Engineer: A protein surface that mixes greasy and charged side chains poses a chemical problem: a binder has to cover the former without stranding the latter away from water. Here the surface belongs to a bacterial NIPSNAP domain-containing protein, and the binder is a nanobody.

The target is: MIIERLTFHVKYGQGDALLGVIREFSKKFASELTGSNNGFRVCTDQTGPMFTVTWDTEFPNLKTWADFEEKSQSVFAREDWQAWFAKMQPLVERGERQLLSVVDM

The starting nanobody is: QVQLQESGGGLVQAGGSLRLSCAASGSTSGINIMGWYRQAPGKQRELVAVIVGDDTHYADSVKGRFTISRDNAKNTVYLQMDSLRPEDTAVYYCNAHDSRDVFAQYWGQGTQVTVSS

Predicted starting complex, target first:
Amino acid sequence: MIIERLTFHVKYGQGDALLGVIREFSKKFASELTGSNNGFRVCTDQTGPMFTVTWDTEFPNLKTWADFEEKSQSVFAREDWQAWFAKMQPLVERGERQLLSVVDM
Amino acid sequence: QVQLQESGGGLVQAGGSLRLSCAASGSTSGINIMGWYRQAPGKQRELVAVIVGDDTHYADSVKGRFTISRDNAKNTVYLQMDSLRPEDTAVYYCNAHDSRDVFAQYWGQGTQVTVSS
Repeated sequence: MIIERLTFHVKYGQGDALLGVIREFSKKFASELTGSNNGFRVCTDQTGPMFTVTWDTEFPNLKTWADFEEKSQSVFAREDWQAWFAKMQPLVERGERQLLSVVDM
Repeated sequence: QVQLQESGGGLVQAGGSLRLSCAASGSTSGINIMGWYRQAPGKQRELVAVIVGDDTHYADSVKGRFTISRDNAKNTVYLQMDSLRPEDTAVYYCNAHDSRDVFAQYWGQGTQVTVSS
């Protein structure tokens, strides 16, 4: 199990706006990119720096993640995705990406 | 900004070996995922290998023949290609992801590998 974690450092007071934009992504693009992936999760930080949003996507293995990344290149070139990104980008100060291996205990 | 430069391609006979290199320059401190893709004429670009920390992944067609490795001190990723086949003929592209810009990917210009029978 692989988790791709995107961490967004959101501009002060823009947390709810970013969540709305992410919900729009879920409706428009998520099924196309992931097919039947049900491991999509968005969280806000309860104890860390304020205005932090994490966006996790689960993949069965590294190959499935790599196939997703390759497919995403054509989606990111499309005007509908670029229009969505233009709404999202001004709400965040910066983003971070991690690729995590889940350890079975 | 990150620039990727591939080298090490060329012409080789089937059964031979090549080592590709990809040097990353610029603001490389956030680069945590690097990989190799290839594109043969008339085909879609496909993943060959990826390295994430110490974890590696290979396409089934190259598993056991190709080895990806990374030299963090040189900001360089390598692809050791052994037991080469004519089907491995393609342009090989280096790819990198930045942990600080979650939508940014960087691509090299590619290096030609030609395997003759």

Analyst: Every structure and outcome here is computed, and none is measured. Numbering runs sequentially along each chain, without an antibody scheme. Each mutant is built on and compared with the baseline, the best design so far.

Engineer: Does V52M/H57W, in CDR2, give the binder better affinity than the start has?

Analyst: No, predicted affinity is about equal. Both side chains grow and offer more nonpolar surface, but neither design settles into a reliable pose, so there are no contacts to compare.

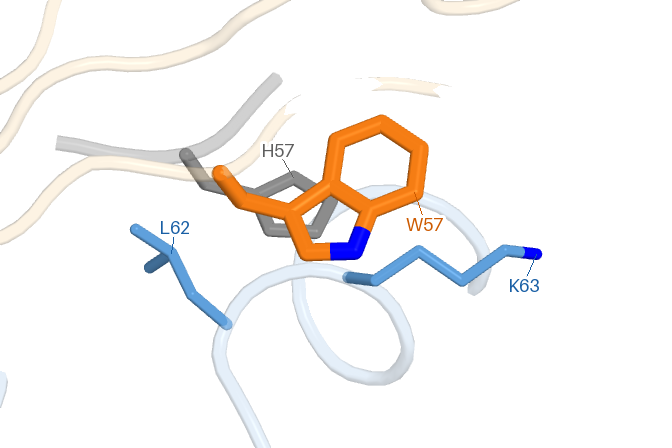
Binder H57W near target L62 and K63, with the old side chain gray, the new one orange and target residues blue. The close-ups each come from a single predicted structure, whose polar contacts are dashed; the text counts only contacts that most of the models share.

Engineer: Is V102W, in CDR3, an upgrade or a downgrade?

Analyst: Neither, it is a predicted sideways move. A large aromatic replaces a small branched side chain, and the binder's placement stays uncertain.

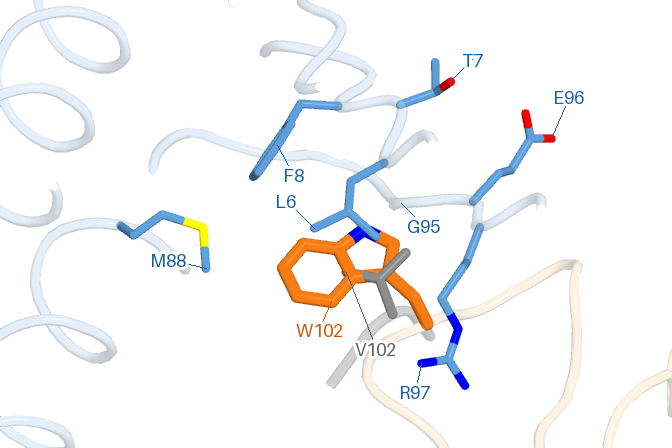
Binder V102W with target residues including L6, F8, M88 and R97.

Engineer: Does H57I/S99W/F103I undermine the baseline?

Analyst: Yes, it is predicted to bind worse. Two polar residues in CDR2 and CDR3 turn hydrophobic, and position 103 loses its ring. Without a dependable pose, the cause is unclear.

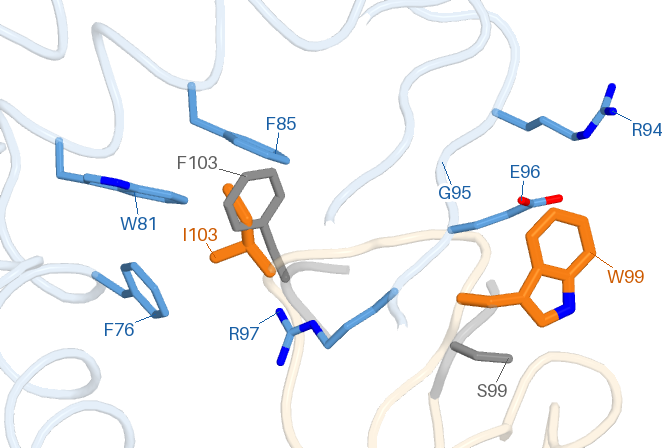
Binder F103I and S99W with target residues including F76, W81, F85 and R97.

Engineer: Is H97N/F103L/Q105S worth pursuing?

Analyst: No, modelled binding is worse. All three CDR3 side chains shrink, but there is no trustworthy interface to show which matters.

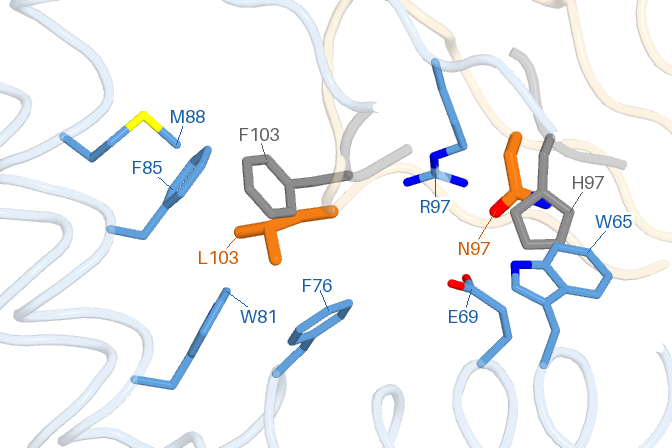
Binder F103L and H97N with target residues including W65, E69, F76 and W81.

Engineer: Does T56S improve affinity?

Analyst: No, it is expected to be about equal. This CDR2 substitution keeps a hydroxyl and drops a methyl, leaving the pose unresolved.

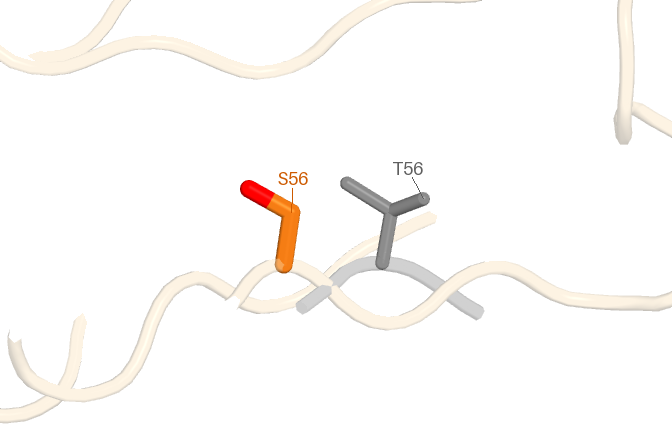
Binder T56S, with no target residue close enough to draw.

Engineer: Is S99K a step up or down?

Analyst: A predicted step down. It puts a long, positive side chain in CDR3, though the placement is too uncertain to identify any repulsion.

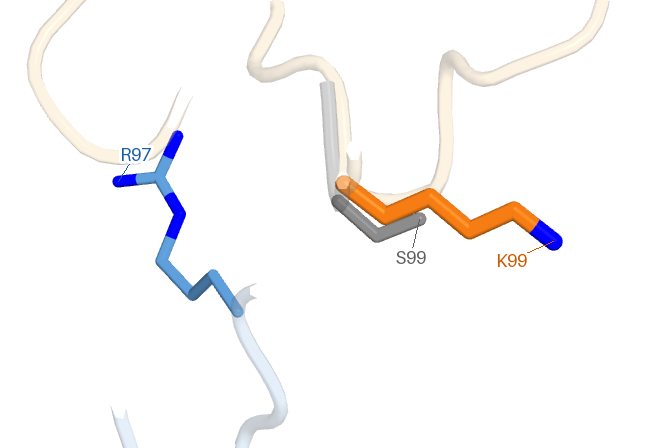
Binder S99K near target R97.

Engineer: Does D101R set the baseline back?

Analyst: Yes, computed binding is worse. A CDR3 charge flips from negative to positive, again without reliable contacts to explain the loss.

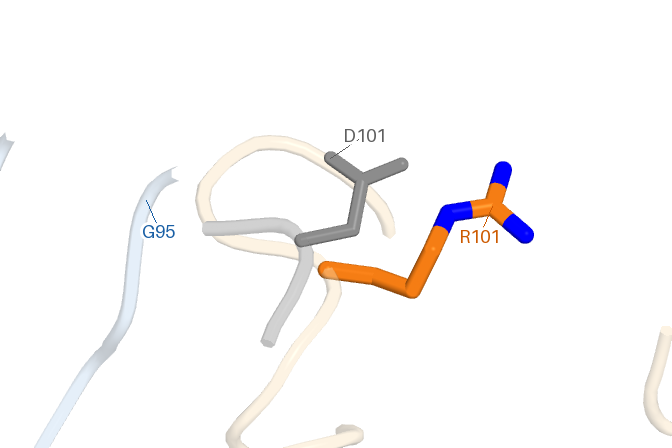
Binder D101R near target G95.

Engineer: Is V52I/H97Y worth following up?

Analyst: No, it is predicted to bind worse. Extra bulk in CDR2 and CDR3 yields no clear pose, and the starting sequence remains the baseline.

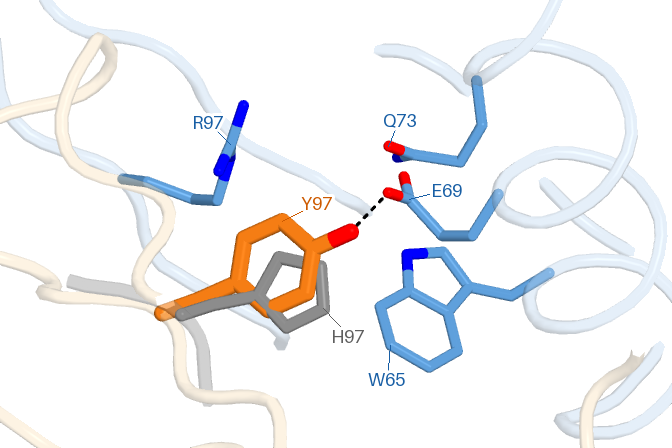
Binder H97Y with target W65, E69, Q73 and R97.

Engineer: Does G30S/Q105R give better affinity?

Analyst: Yes, far better in the prediction, and it becomes the baseline. A defined pose now appears. In CDR3, R105 forms a salt bridge with target E69, although it also lies near the positive target R97. S30, in CDR1, makes no consistent contact. The salt bridge is a plausible anchor, but the substitutions arrive together, and replacing glycine could also affect loop shape.

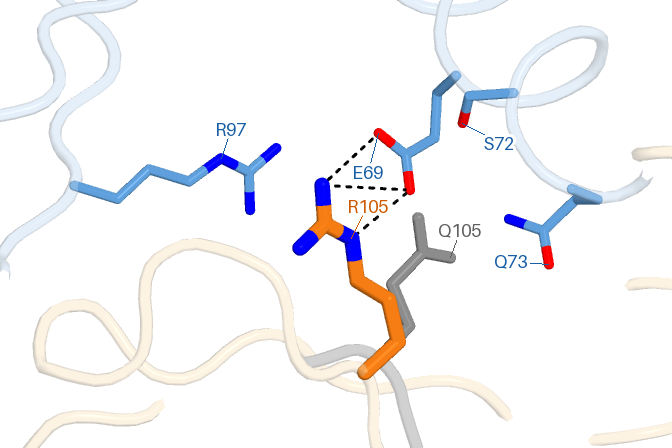
Binder Q105R with target E69, S72, Q73 and R97.

Engineer: Is T28I/H57Y/A104S an upgrade or a downgrade?

Analyst: A large predicted downgrade, and the pose becomes uncertain. In the baseline, H57 rests against target L62, K63 and A66 on a helix, while T28 and A104 have no lasting contacts. Tyrosine may be too large there, though this mutant doesn't isolate it.

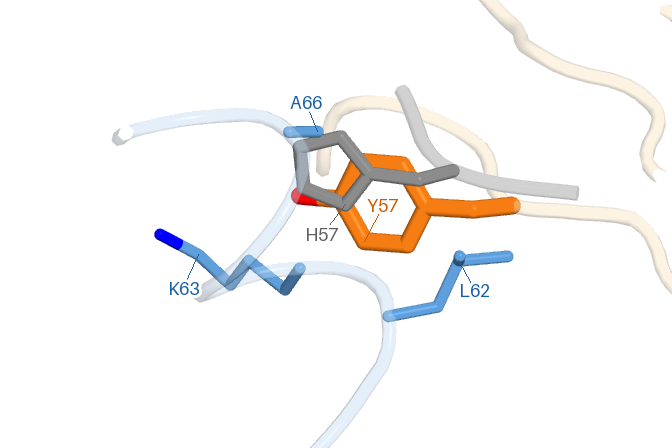
Binder H57Y with target L62, K63 and A66.

Engineer: Does D55N/R105S undermine what the baseline does well?

Analyst: Yes, modelled binding is far worse, with no reliable placement. D55 in CDR2 lies against target L62 in the baseline, and R105 pairs with target E69. Serine has neither the reach nor the charge for that pairing, a likely cost, but D55N may contribute.

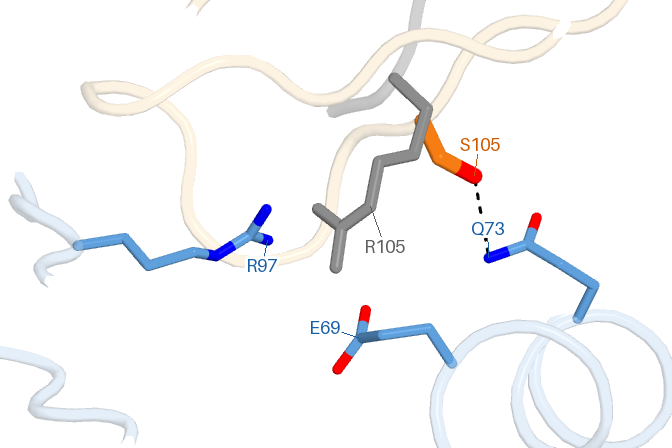
Binder R105S with target E69, Q73 and R97.

Engineer: Is H97L worth pursuing?

Analyst: Yes, it is predicted to bind better and is carried forward. The histidine contacts target W65 and E69 and hydrogen bonds to target R97, whereas leucine keeps only the W65 contact. Further along CDR3, V102 gains a backbone hydrogen bond with target G95 and contact with target R97, and F103 reaches target V92. A nonpolar side chain beside the tryptophan may let the loop seat better, outweighing the lost hydrogen bond.

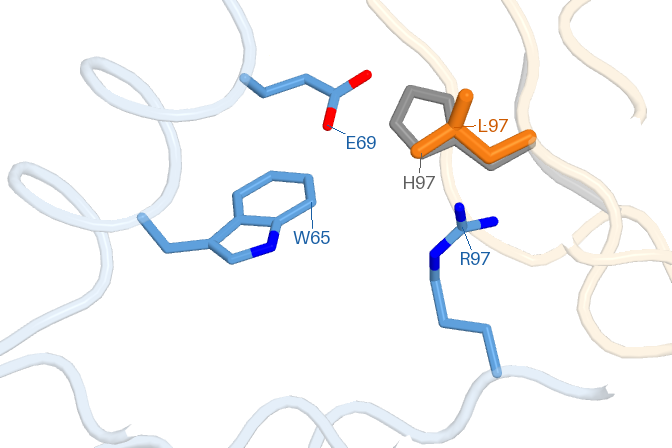
Binder H97L with target W65, E69 and R97.

Engineer: Does H57N/L97E/D101P raise affinity?

Analyst: No, predicted affinity is far poorer, and the pose is no longer clear. The mutant replaces the ring against target L62, K63 and A66, puts a charge where leucine meets target W65, and constrains the backbone where D101 grazes target G95. Any of these could hurt.

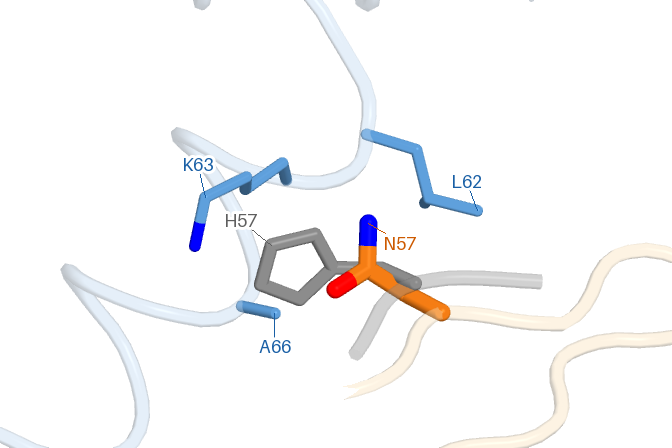
Binder H57N with target L62, K63 and A66.

Engineer: Is I33F/V102I a step up or down?

Analyst: A large step down in predicted binding. In CDR1, F33 keeps the contact with target W65 and adds target R97. I102 still meets target L6 and G95 and adds F8, but lacks valine's backbone bond to G95. The binder shifts, and its framework residues Y37 and L47 leave target E70, with L47 moving onto target L62 and W65. Extra bulk at either position may displace a close fit.

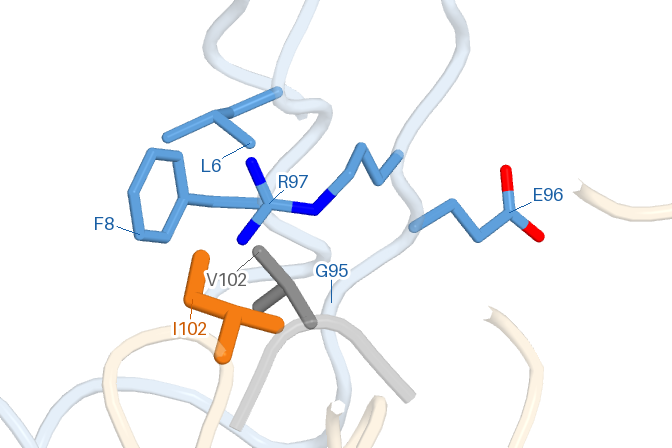
Binder V102I with target L6, F8, G95, E96 and R97.

Engineer: Does H57R undermine the baseline?

Analyst: Yes, it is expected to bind far worse. Arginine keeps target L62, loses K63 and A66, and hydrogen bonds to target S101. The pose shifts, parting binder I33 from target W65 and binder Y37 from target E70, despite new framework contacts. This single substitution suggests that histidine's compact ring suits the helix better than a long, charged chain.

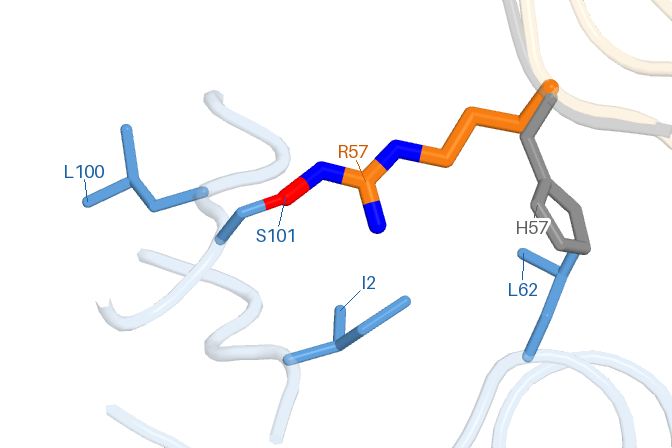
Binder H57R, with the old binder laid onto the new pose, near target I2, L62, L100 and S101.

Engineer: Is S99D/R100H/A104K worth following up?

Analyst: Yes, modelled binding is better, making it the baseline. D99 keeps serine's backbone hydrogen bond with target R97 and adds packing and a salt bridge there. H100 bonds backbone to backbone with target G95, where R100 only skims the surface, while V102 gives up its own bond to G95. K104, like the alanine, has no steady partner.

Nearby, binder D98 gains a backbone hydrogen bond to target R97, L97 meets target E69, and F103 trades target V92 for F76. Charge pairing is an attractive explanation, but no substitution is isolated.

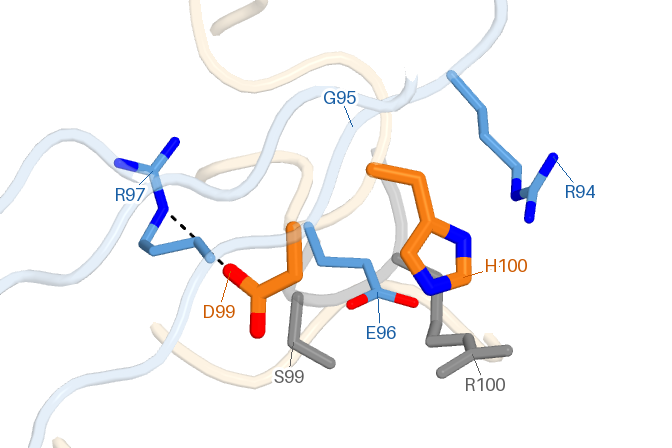
Binder S99D and R100H with target R94, G95, E96 and R97.

Engineer: Does L97V give better affinity?

Analyst: No, predicted affinity is about equal, so leucine stays. Leucine touches target W65, E69 and R97, and valine reaches only the last. Binder Y37 and V50 also lose contact with target E70 and W65, respectively. The contacts don't explain why this is tolerated.

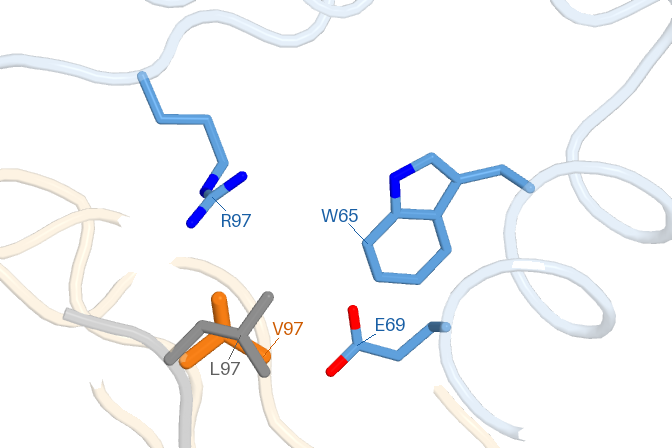
Binder L97V with target W65, E69 and R97.

Engineer: Is T56S/D98Y an upgrade or a downgrade?

Analyst: A large computed downgrade. Position 56 only brushes target L62 either way. Y98 loses the aspartate's backbone hydrogen bond to target R97, and neighbouring D99 loses its packing and salt bridge there. That points to D98Y disturbing the loop, although the earlier neutral T56S result comes from a design without a clear pose.

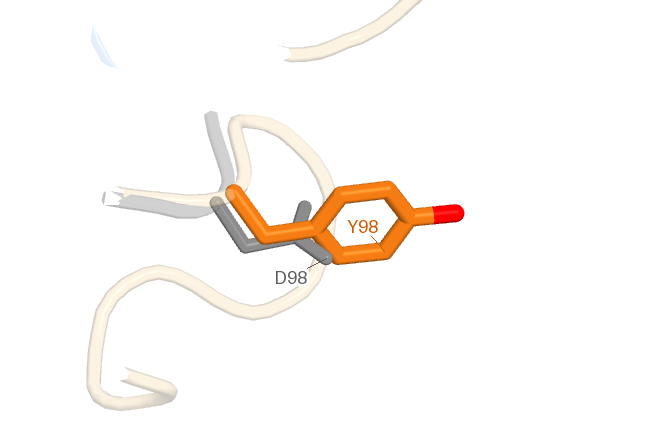
Binder D98Y, with no target residue close enough to draw.

Engineer: Does V52L/L97M/R105I set the baseline back?

Analyst: Yes, predicted binding is far worse. M97 retains leucine's partners, but L52 makes only glancing contact where valine sits against target L99. I105 touches target E69 and Q73 and cannot form a salt bridge. Binder Y37 and L47 also leave target E70. The missing charge pair is a reasonable suspect, though the other substitutions may share the blame.

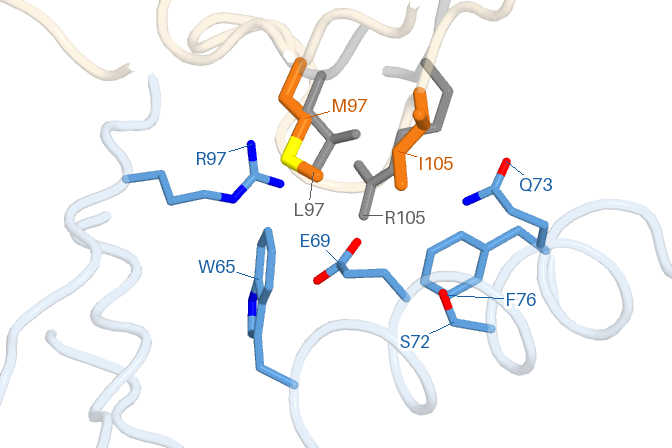
Binder L97M and R105I with target residues including W65, E69, Q73 and R97.

Engineer: Which design is best overall?

Analyst: The one carrying G30S/H97L/S99D/R100H/A104K/Q105R. It is predicted to bind far better than the start, with a confidently modelled interface.

Its sequence is: QVQLQESGGGLVQAGGSLRLSCAASGSTSSINIMGWYRQAPGKQRELVAVIVGDDTHYADSVKGRFTISRDNAKNTVYLQMDSLRPEDTAVYYCNALDDHDVFKRYWGQGTQVTVSS

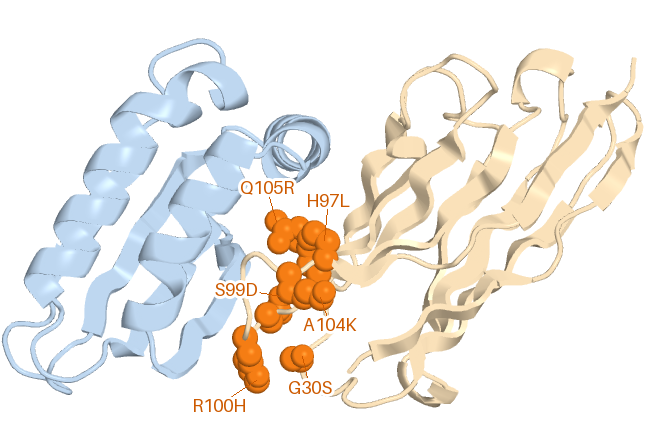
The whole final complex, with the target pale blue, the binder pale orange and side chains that differ from the start as orange spheres.

Engineer: What does this target want from a binder?

Analyst: The predictions favor a CDR3 that matches both charge and shape. Positive R105 pairs with target E69, and negative D99 with target R97. Binder residues 98, 99, 100 and 102 make backbone hydrogen bonds along the target strand at G95 and R97. An aliphatic leucine or valine suits binder position 97. Compact V102 fits against target L6 and F8, and aromatic F103 sits among target F8, F76, W81, W84, F85 and M88.

Outside that loop, the favored design keeps H57 on the target helix, modest hydrophobic side chains at 33, 50 and 52 over target W65 and L99, and framework Y37 and L47 against target E70.

The predictions argue against arginine at binder position 57. With less certainty, because those substitutions come in groups, they also disfavor removing the charge at 105, placing one at 97, or adding bulk at 33, 98 or 102. They favor keeping the existing fit intact over gaining new contacts at its expense.